This site asks a binder to cover aromatic and aliphatic side chains on a helix and neighboring strands, while accommodating the acidic groups around them. The target is an unannotated protein, possibly a single domain, from an Actinomycetota bacterium, and the binder is a nanobody.

Target: MRFGCDGRDAATIYFDLHQRTLRHELYFLPAPEDQARKAELAIWVLQRNHDLYGTRFSMGPEGDIYLTGRLALEHLTVGELDRIIGVLYEVVERWFGAAVKIAYGPRT

Starting nanobody: QVQLQESGGGLVQAGGSLRLSCVASGRGLRMLVVVWFRQAPGKERKFVAAIALEFTTYAESVKGRFTISRDNAKNTVHLQMNSLKPEDTAVYYCHSALSGPNRNYWGKGTQVTVSS

This is the structural model for those sequences.
């Protein structure tokens, strides 16, 4: 089962129900076409993962960046869903601008 | 068939305003992350503005003059361009990830021309 959840009309955070877990997924950033920028972005998001909790950056097959994670169903509550959504919003608020600059910003 | 369509370009005098729109064609597809780029003749394509969830970021050259926003009712992203300058003259492209399979789409572009 998969469903979207956001503040209004746009469904940007997805929850997928699996056998023993609830998986969340948020599309974070399209891959830049430049290979050097793609590599730099990949390293940068891995470094962010070092200090993240509740979610992590992951890379899809074409190099797109996502935020994903899993919660054991035995721990699923409304409070935990709210906490996951809050963490995703916080990560996007904190890091989206920096990621855009790496991927698409002006060269120095 | 899924497409992005930009609209709202045109000719405007310096100091004027334009409002660009980007719309995804396709039932049930939502624009997740939208990035506006622009390309002047003979120049490389440059980042302008981006929106993810409710959070926005801008190129320094357009901060305070341009505003990116999402229109929930129409599944549309807008780029409001105020205090336009001749150096804003370019073809403007939207680039978006859509809900569903991991696919990135580019629009065909819309011309913005700012006369002095």
């Amino acid at each position: 089962m998969r469903f979207g959840c956001d503040g209004r009309d746009a469904a940007t955070i997805y929850f997928d129900l699996h056998q023993r877990t609830l998986r969340h997924e948020l599309y974070f950033l399209p891959a830049p076409e430049d290979q050097a920028r793609k590599a730099e972005l990949a390293i940068w998001v891995l470094q962010r993962n070092h200090d993240l909790y509740g979610t992590r950056f992951s890379m899809g097959p074409e190099g797109d960046i996502y935020l994903t994670g899993r919660l054991a169903l035995e721990h699923l509550t409304v409070g935990e869903l709210d906490r996951i959504i809050g963490v995703l919003y916080e990560v996007v608020e904190r890091w989206f601008g920096a990621a855009v600059k790496i991927a698409y910003g002006p060269r120095t | 068939q899924v497409q992005l369509q930009e609209s709202g370009g045109g000719l405007v005098q310096a100091g004027g305003s334009l409002r660009l729109s980007c719309v995804a064609s396709g039932r049930g597809l939502r624009m997740l992350v939208v990035v506006w780029f622009r390309q002047a003749p003979g120049k490389e394509r440059k980042f302008v503005a981006a929106i993810a969830l409710e959070f926005t970021t801008y190129a320094e050259s357009v901060k305070g003059r341009f505003t990116i926003s999402r229109d929930n009712a129409k599944n549309t992203v807008h780029l409001q361009m105020n205090s336009l300058k001749p150096e804003d003259t370019a073809v403007y492209y939207c680039h978006s990830a859509l809900s569903g399979p991991n696919r990135n789409y580019w629009g065909k572009g819309t011309q913005v021309t700012v006369s002095s």

Every structure and outcome here is a prediction, not a laboratory measurement. Numbering runs sequentially along each chain, rather than by an antibody scheme. Each mutant changes one nanobody residue and is compared with the working design, the best so far.

## Mutant 1: A97S

A97, in CDR3, rests against the target's Y27. Bottom line on A97S: much poorer predicted binding. No reliable pose emerges, perhaps because a hydroxyl is awkward to bury against this ring.

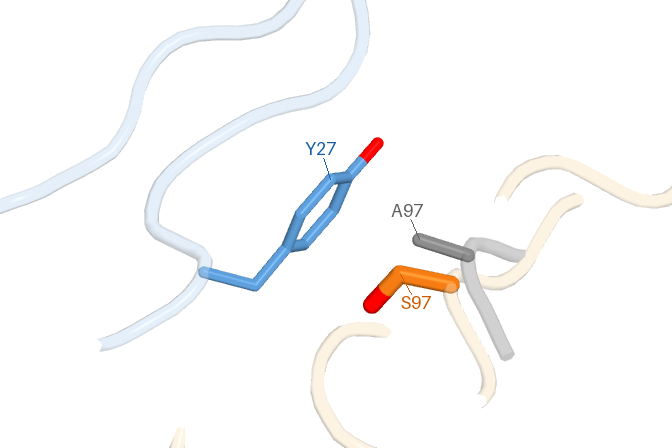
A97S beside target Y27, with the old side chain gray, the new one orange and target residues blue. Each close-up shows one of several predicted models, with close polar atoms joined by dashes; the discussion ignores those that don't recur across predictions.

## Mutant 2: F55L

F55, in CDR2, lies against Y89, V92 and E93 of the target's helix. Note: F55L is expected to weaken the complex greatly. The binder's placement becomes uncertain. Leucine is hydrophobic too, so the ring's broad, flat shape may matter.

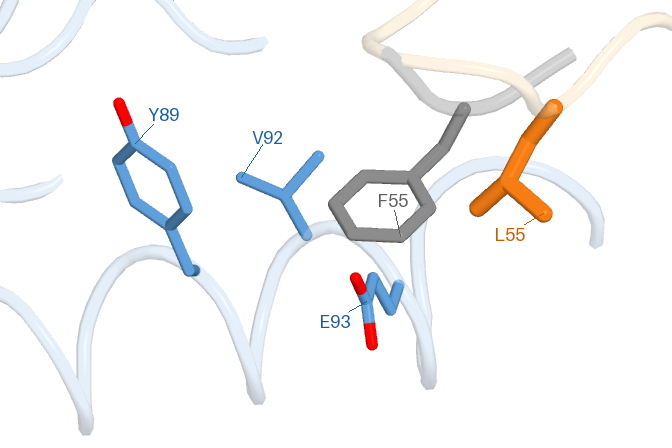
F55L with target Y89, V92 and E93.

## Mutant 3: S99R

S99, in CDR3, only grazes the target's Y14. With S99R, predicted affinity falls sharply. There is no dependable pose to explain why, though arginine's length or charge could disturb the loop.

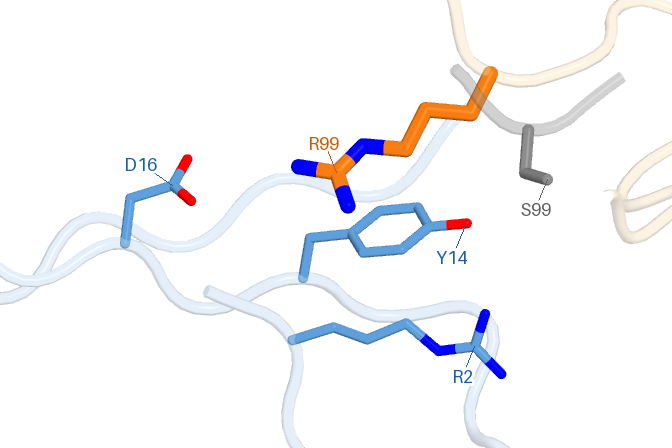
S99R with target R2, Y14 and D16.

## Mutant 4: S99L

S99L gives the same serine, at the edge of target Y14, a nonpolar replacement. On this prediction, binding would be far weaker. The pose is again unresolved. Since charged and neutral replacements both fare badly, the position may need a small residue.

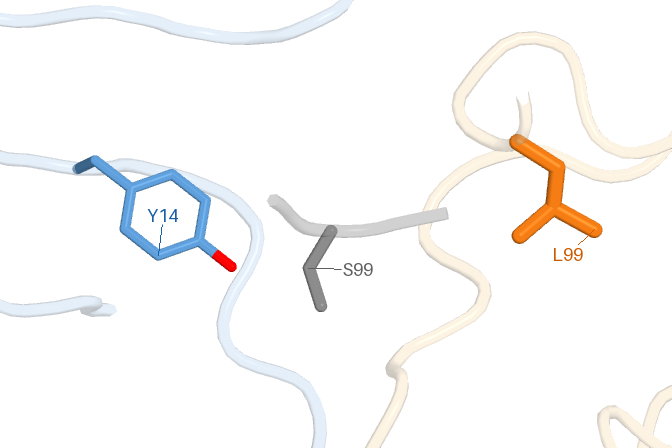
S99L, laid onto the earlier design's pose, with target Y14.

## Mutant 5: L53A

L53, in CDR2, nestles among the target's T12, L26, Y89 and V92. Bottom line on L53A: a large loss of predicted binding. No convincing arrangement remains, probably because a methyl group cannot fill this hydrophobic space between strands and helix.

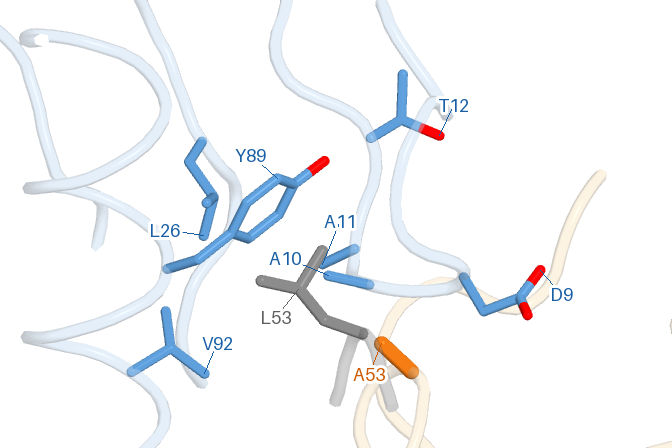
L53A with target D9, A10, A11, T12, L26, Y89 and V92.

## Mutant 6: L53M

L53M puts a longer, unbranched side chain where leucine meets target T12, L26, Y89 and V92. Note: this mutation is expected to strengthen the complex. Methionine keeps the last three contacts and trades T12 for I13. Its flexibility plausibly lets it fill the space better. L53M enters the working design.

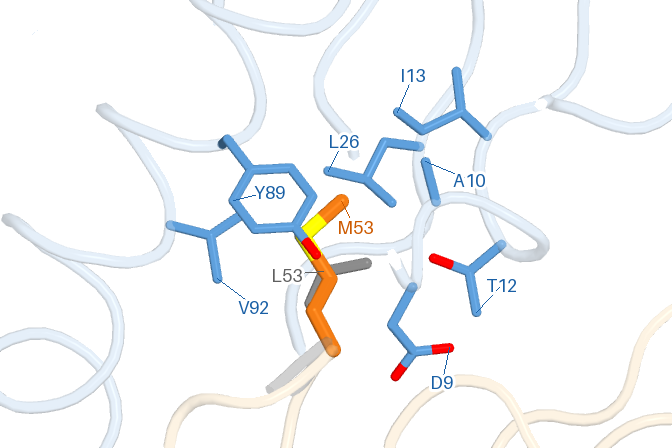
L53M with target D9, A10, T12, I13, L26, Y89 and V92.

## Mutant 7: A97G

A97G removes the CDR3 methyl group that leans on target Y27. Through this change, predicted affinity rises. Glycine only brushes target Y27 and P30. The binder's V33 gains contact with target F28, while its N104 loses a hydrogen bond to Y27. Having no side chain here may let the surfaces settle together more comfortably. A97G is kept.

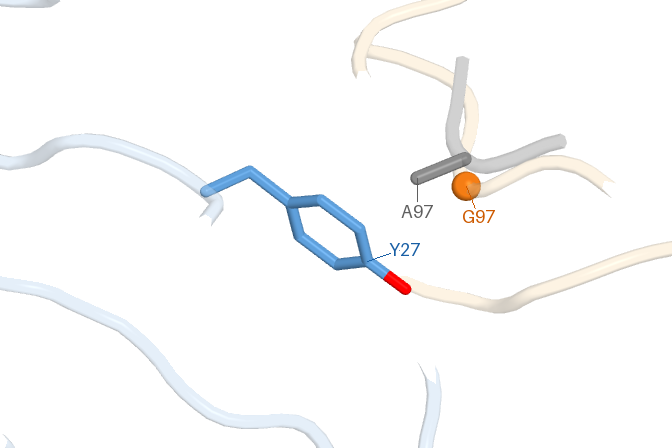
A97G beside target Y27.

## Mutant 8: F55E

F55E substitutes an acid for the ring covering target Y89, V92 and E93. On this prediction, binding would be much weaker. No trustworthy pose is found. Repulsion from E93 may contribute, but the earlier leucine result points to the missing ring as the shared cause.

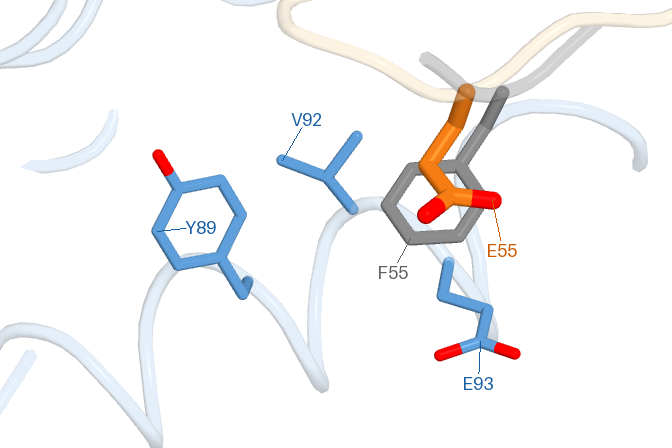
F55E with target Y89, V92 and E93.

## Mutant 9: A52K

A52, in CDR2, touches the target's F96. Bottom line on A52K: improved predicted binding. Lysine lies along target F28, V92 and F96 and hydrogen-bonds to the backbone of Y27. Its hydrocarbon stem seems to suit the nonpolar surroundings while its amine finds a polar partner.

Elsewhere, binder R30 and A50 gain contacts with target A10 and V100, respectively, and the backbone of binder Y58 hydrogen-bonds to target K101. Binder V33 loses its contact with F28. A52K joins the working design.

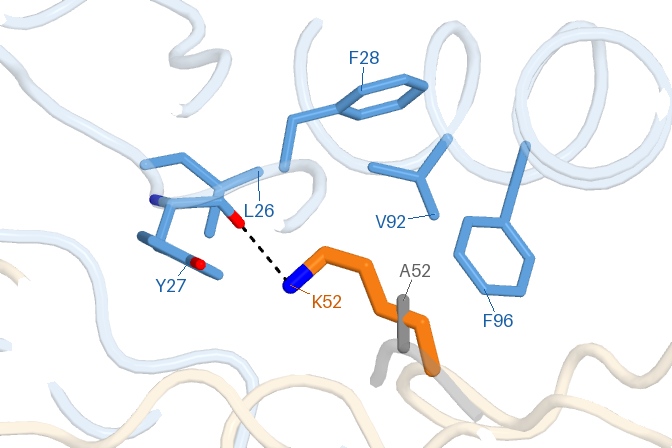
A52K with target L26, Y27, F28, V92 and F96.

## Mutant 10: N104Q

N104, in CDR3, touches target P30 and hydrogen-bonds to D64. Note: N104Q is expected to leave the complex about as stable. Glutamine preserves both interactions and adds packing against D64, suggesting that either amide serves. The working design retains asparagine.

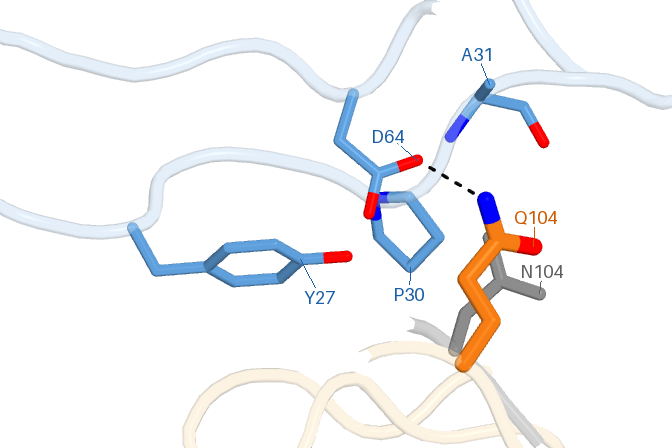
N104Q with target Y27, P30, A31 and D64.

## Mutant 11: R30N

R30, in CDR1, rests on the target's A10. With R30N, predicted affinity holds roughly steady. Asparagine merely skims target T12, so arginine's reach and charge appear dispensable. The mutation is not carried forward.

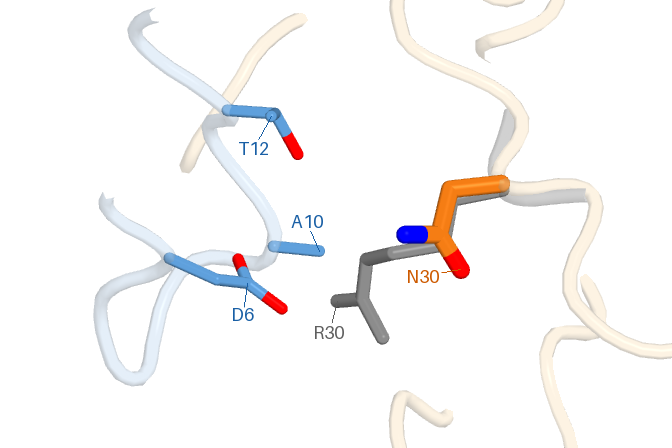
R30N with target D6, A10 and T12.

## Mutant 12: G97V

G97V adds a branched side chain where glycine lightly contacts target Y27 and P30. On this prediction, binding would be weaker. Valine packs against both, but binder R70 loses contact with target D9, and binder N104 with P30. Given the alanine and serine results, any side chain here may push the partners apart. Glycine stays.

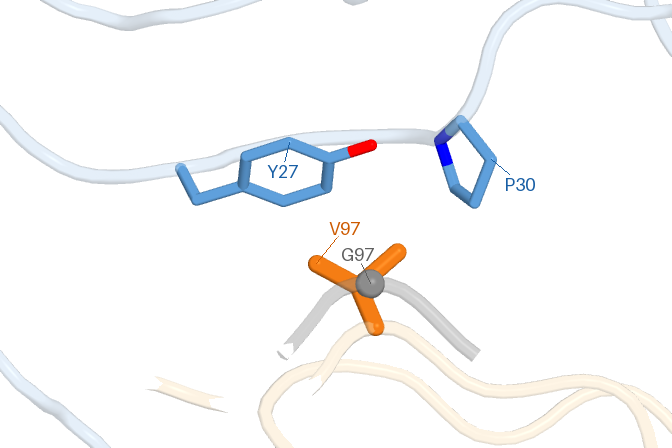
G97V with target Y27 and P30.

## Mutant 13: E54H

E54, in CDR2, hydrogen-bonds to target Y89 but sits near the similarly charged D9. Bottom line on E54H: predicted binding is essentially unaffected. Histidine packs against D9 and hydrogen-bonds to it, and binder R30 gains a hydrogen bond to target T12. Losing the Y89 bond may offset these gains, and glutamate is retained.

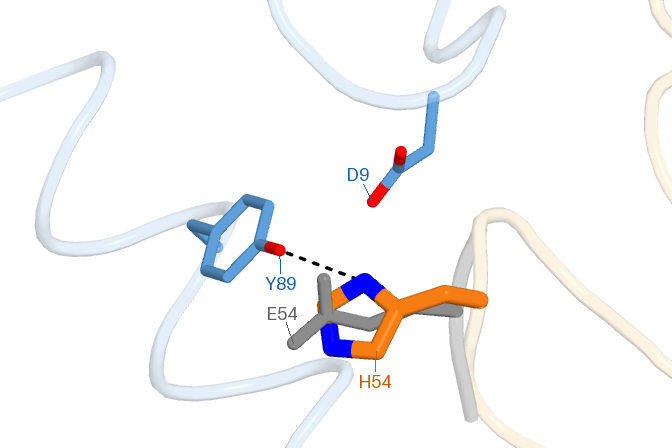
E54H with target D9 and Y89.

## Mutant 14: A50P

A50, in CDR2, contacts target F96 and V100. Note: A50P is expected to weaken the complex severely. Proline keeps both contacts, and binder F47 reaches target G105. However, the binder loses R30's contact with A10, T57's with G97 and Y58's backbone bond to K101. Proline's constrained backbone probably distorts the strand supporting CDR2. Alanine stays.

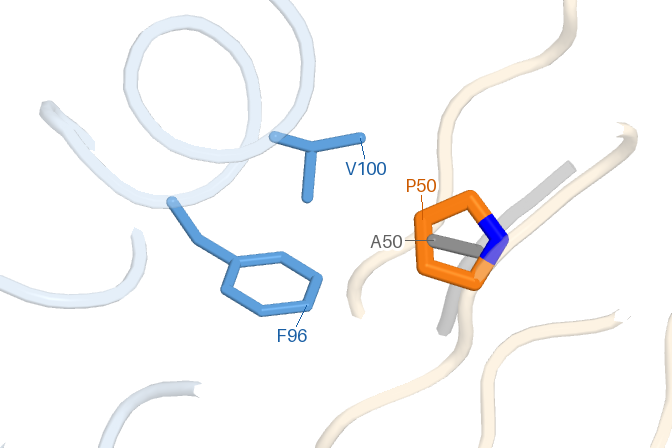
A50P with target F96 and V100.

## Mutant 15: H95W

H95, at the base of CDR3, sits against target P30. Through H95W, predicted affinity falls. Tryptophan keeps P30 and reaches target Y104, while binder R30 and N102 gain hydrogen bonds to target T12 and Y66, respectively. These contacts do not explain the decline, though the larger ring may crowd the interface. Histidine is retained.

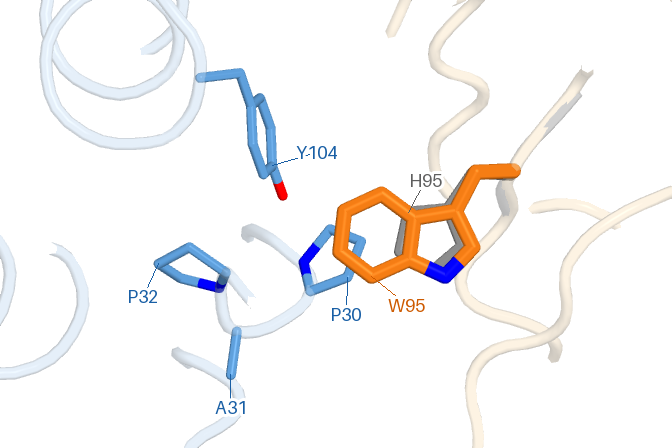
H95W with target P30, A31, P32 and Y104.

## Mutant 16: N102G

N102, in CDR3, makes only glancing contact with target E25, E62 and Y66. On this prediction, N102G would make binding little different. Glycine's backbone hydrogen-bonds to Y66, while binder R30 and R70 lose their packing on target A10 and D9. The changes may cancel, and the working design stands.

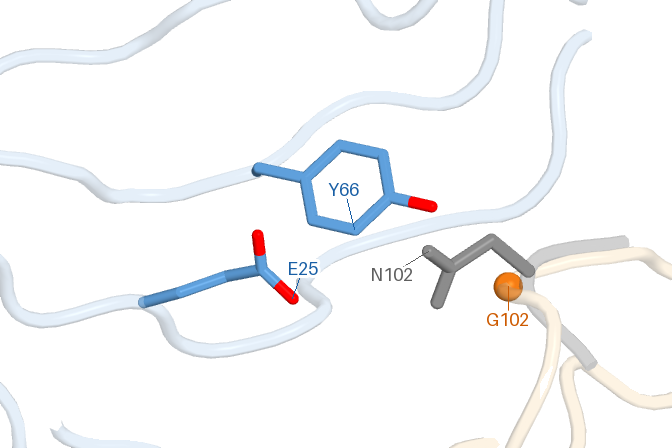
N102G with target E25 and Y66.

## Mutant 17: G100I

G100, in CDR3, is just within reach of target Y14. Bottom line on G100I: about the same predicted binding. Isoleucine finds no lasting target contact and may face solvent. Binder R30 and N102 gain hydrogen bonds to target T12 and Y66 without evident benefit. Glycine is retained.

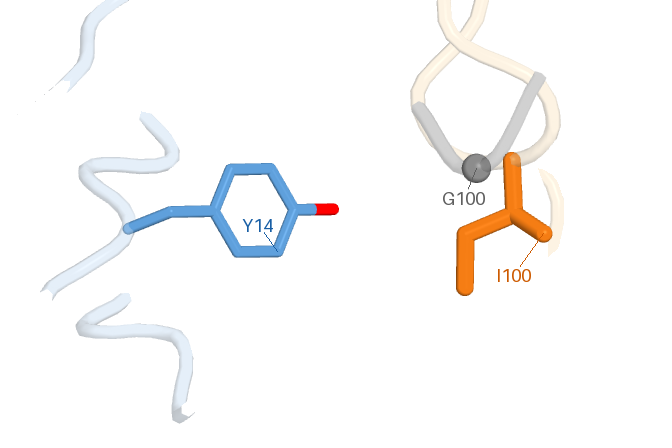
G100I beside target Y14.

## What the target favors

The best design carries A52K/L53M/A97G. It is predicted to bind far better than the starting nanobody, and its interface is modelled with confidence.

Final nanobody: QVQLQESGGGLVQAGGSLRLSCVASGRGLRMLVVVWFRQAPGKERKFVAAIKMEFTTYAESVKGRFTISRDNAKNTVHLQMNSLKPEDTAVYYCHSGLSGPNRNYWGKGTQVTVSS

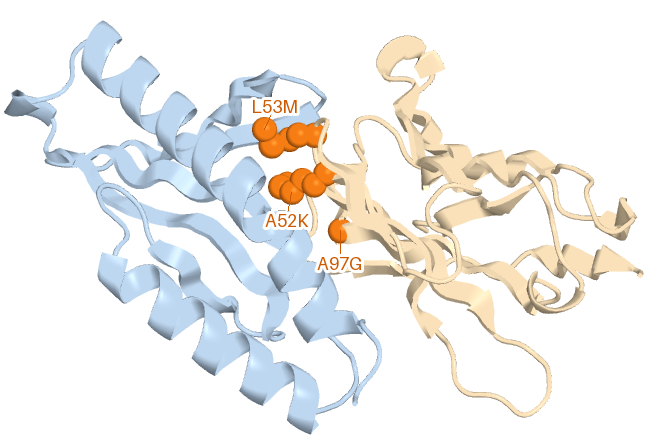
The final complex, with the target pale blue, the binder pale orange and side chains that differ from the start as orange spheres.

The predictions favor thorough coverage of the target's helix and adjacent strands by CDR2. That means an aromatic ring at binder position 55, a flexible hydrophobic chain such as methionine at 53, and lysine at 52, which combines nonpolar packing with a bond to the target's backbone. Binder V33, V35, F37 and F47, never mutated here, extend the nonpolar contact across target Y27, P30, F96, V100 and Y104.

In CDR3, the predictions favor restraint: glycine at 97, serine at 99 and histidine over tryptophan at 95. Binder positions 30, 54, 100, 102 and 104 each tolerate the one replacement tried, without clear gain. They argue against proline at 50, shrinking 53, removing the ring at 55 and adding bulk at 97 or 99, and they show that extra contacts alone need not improve a design.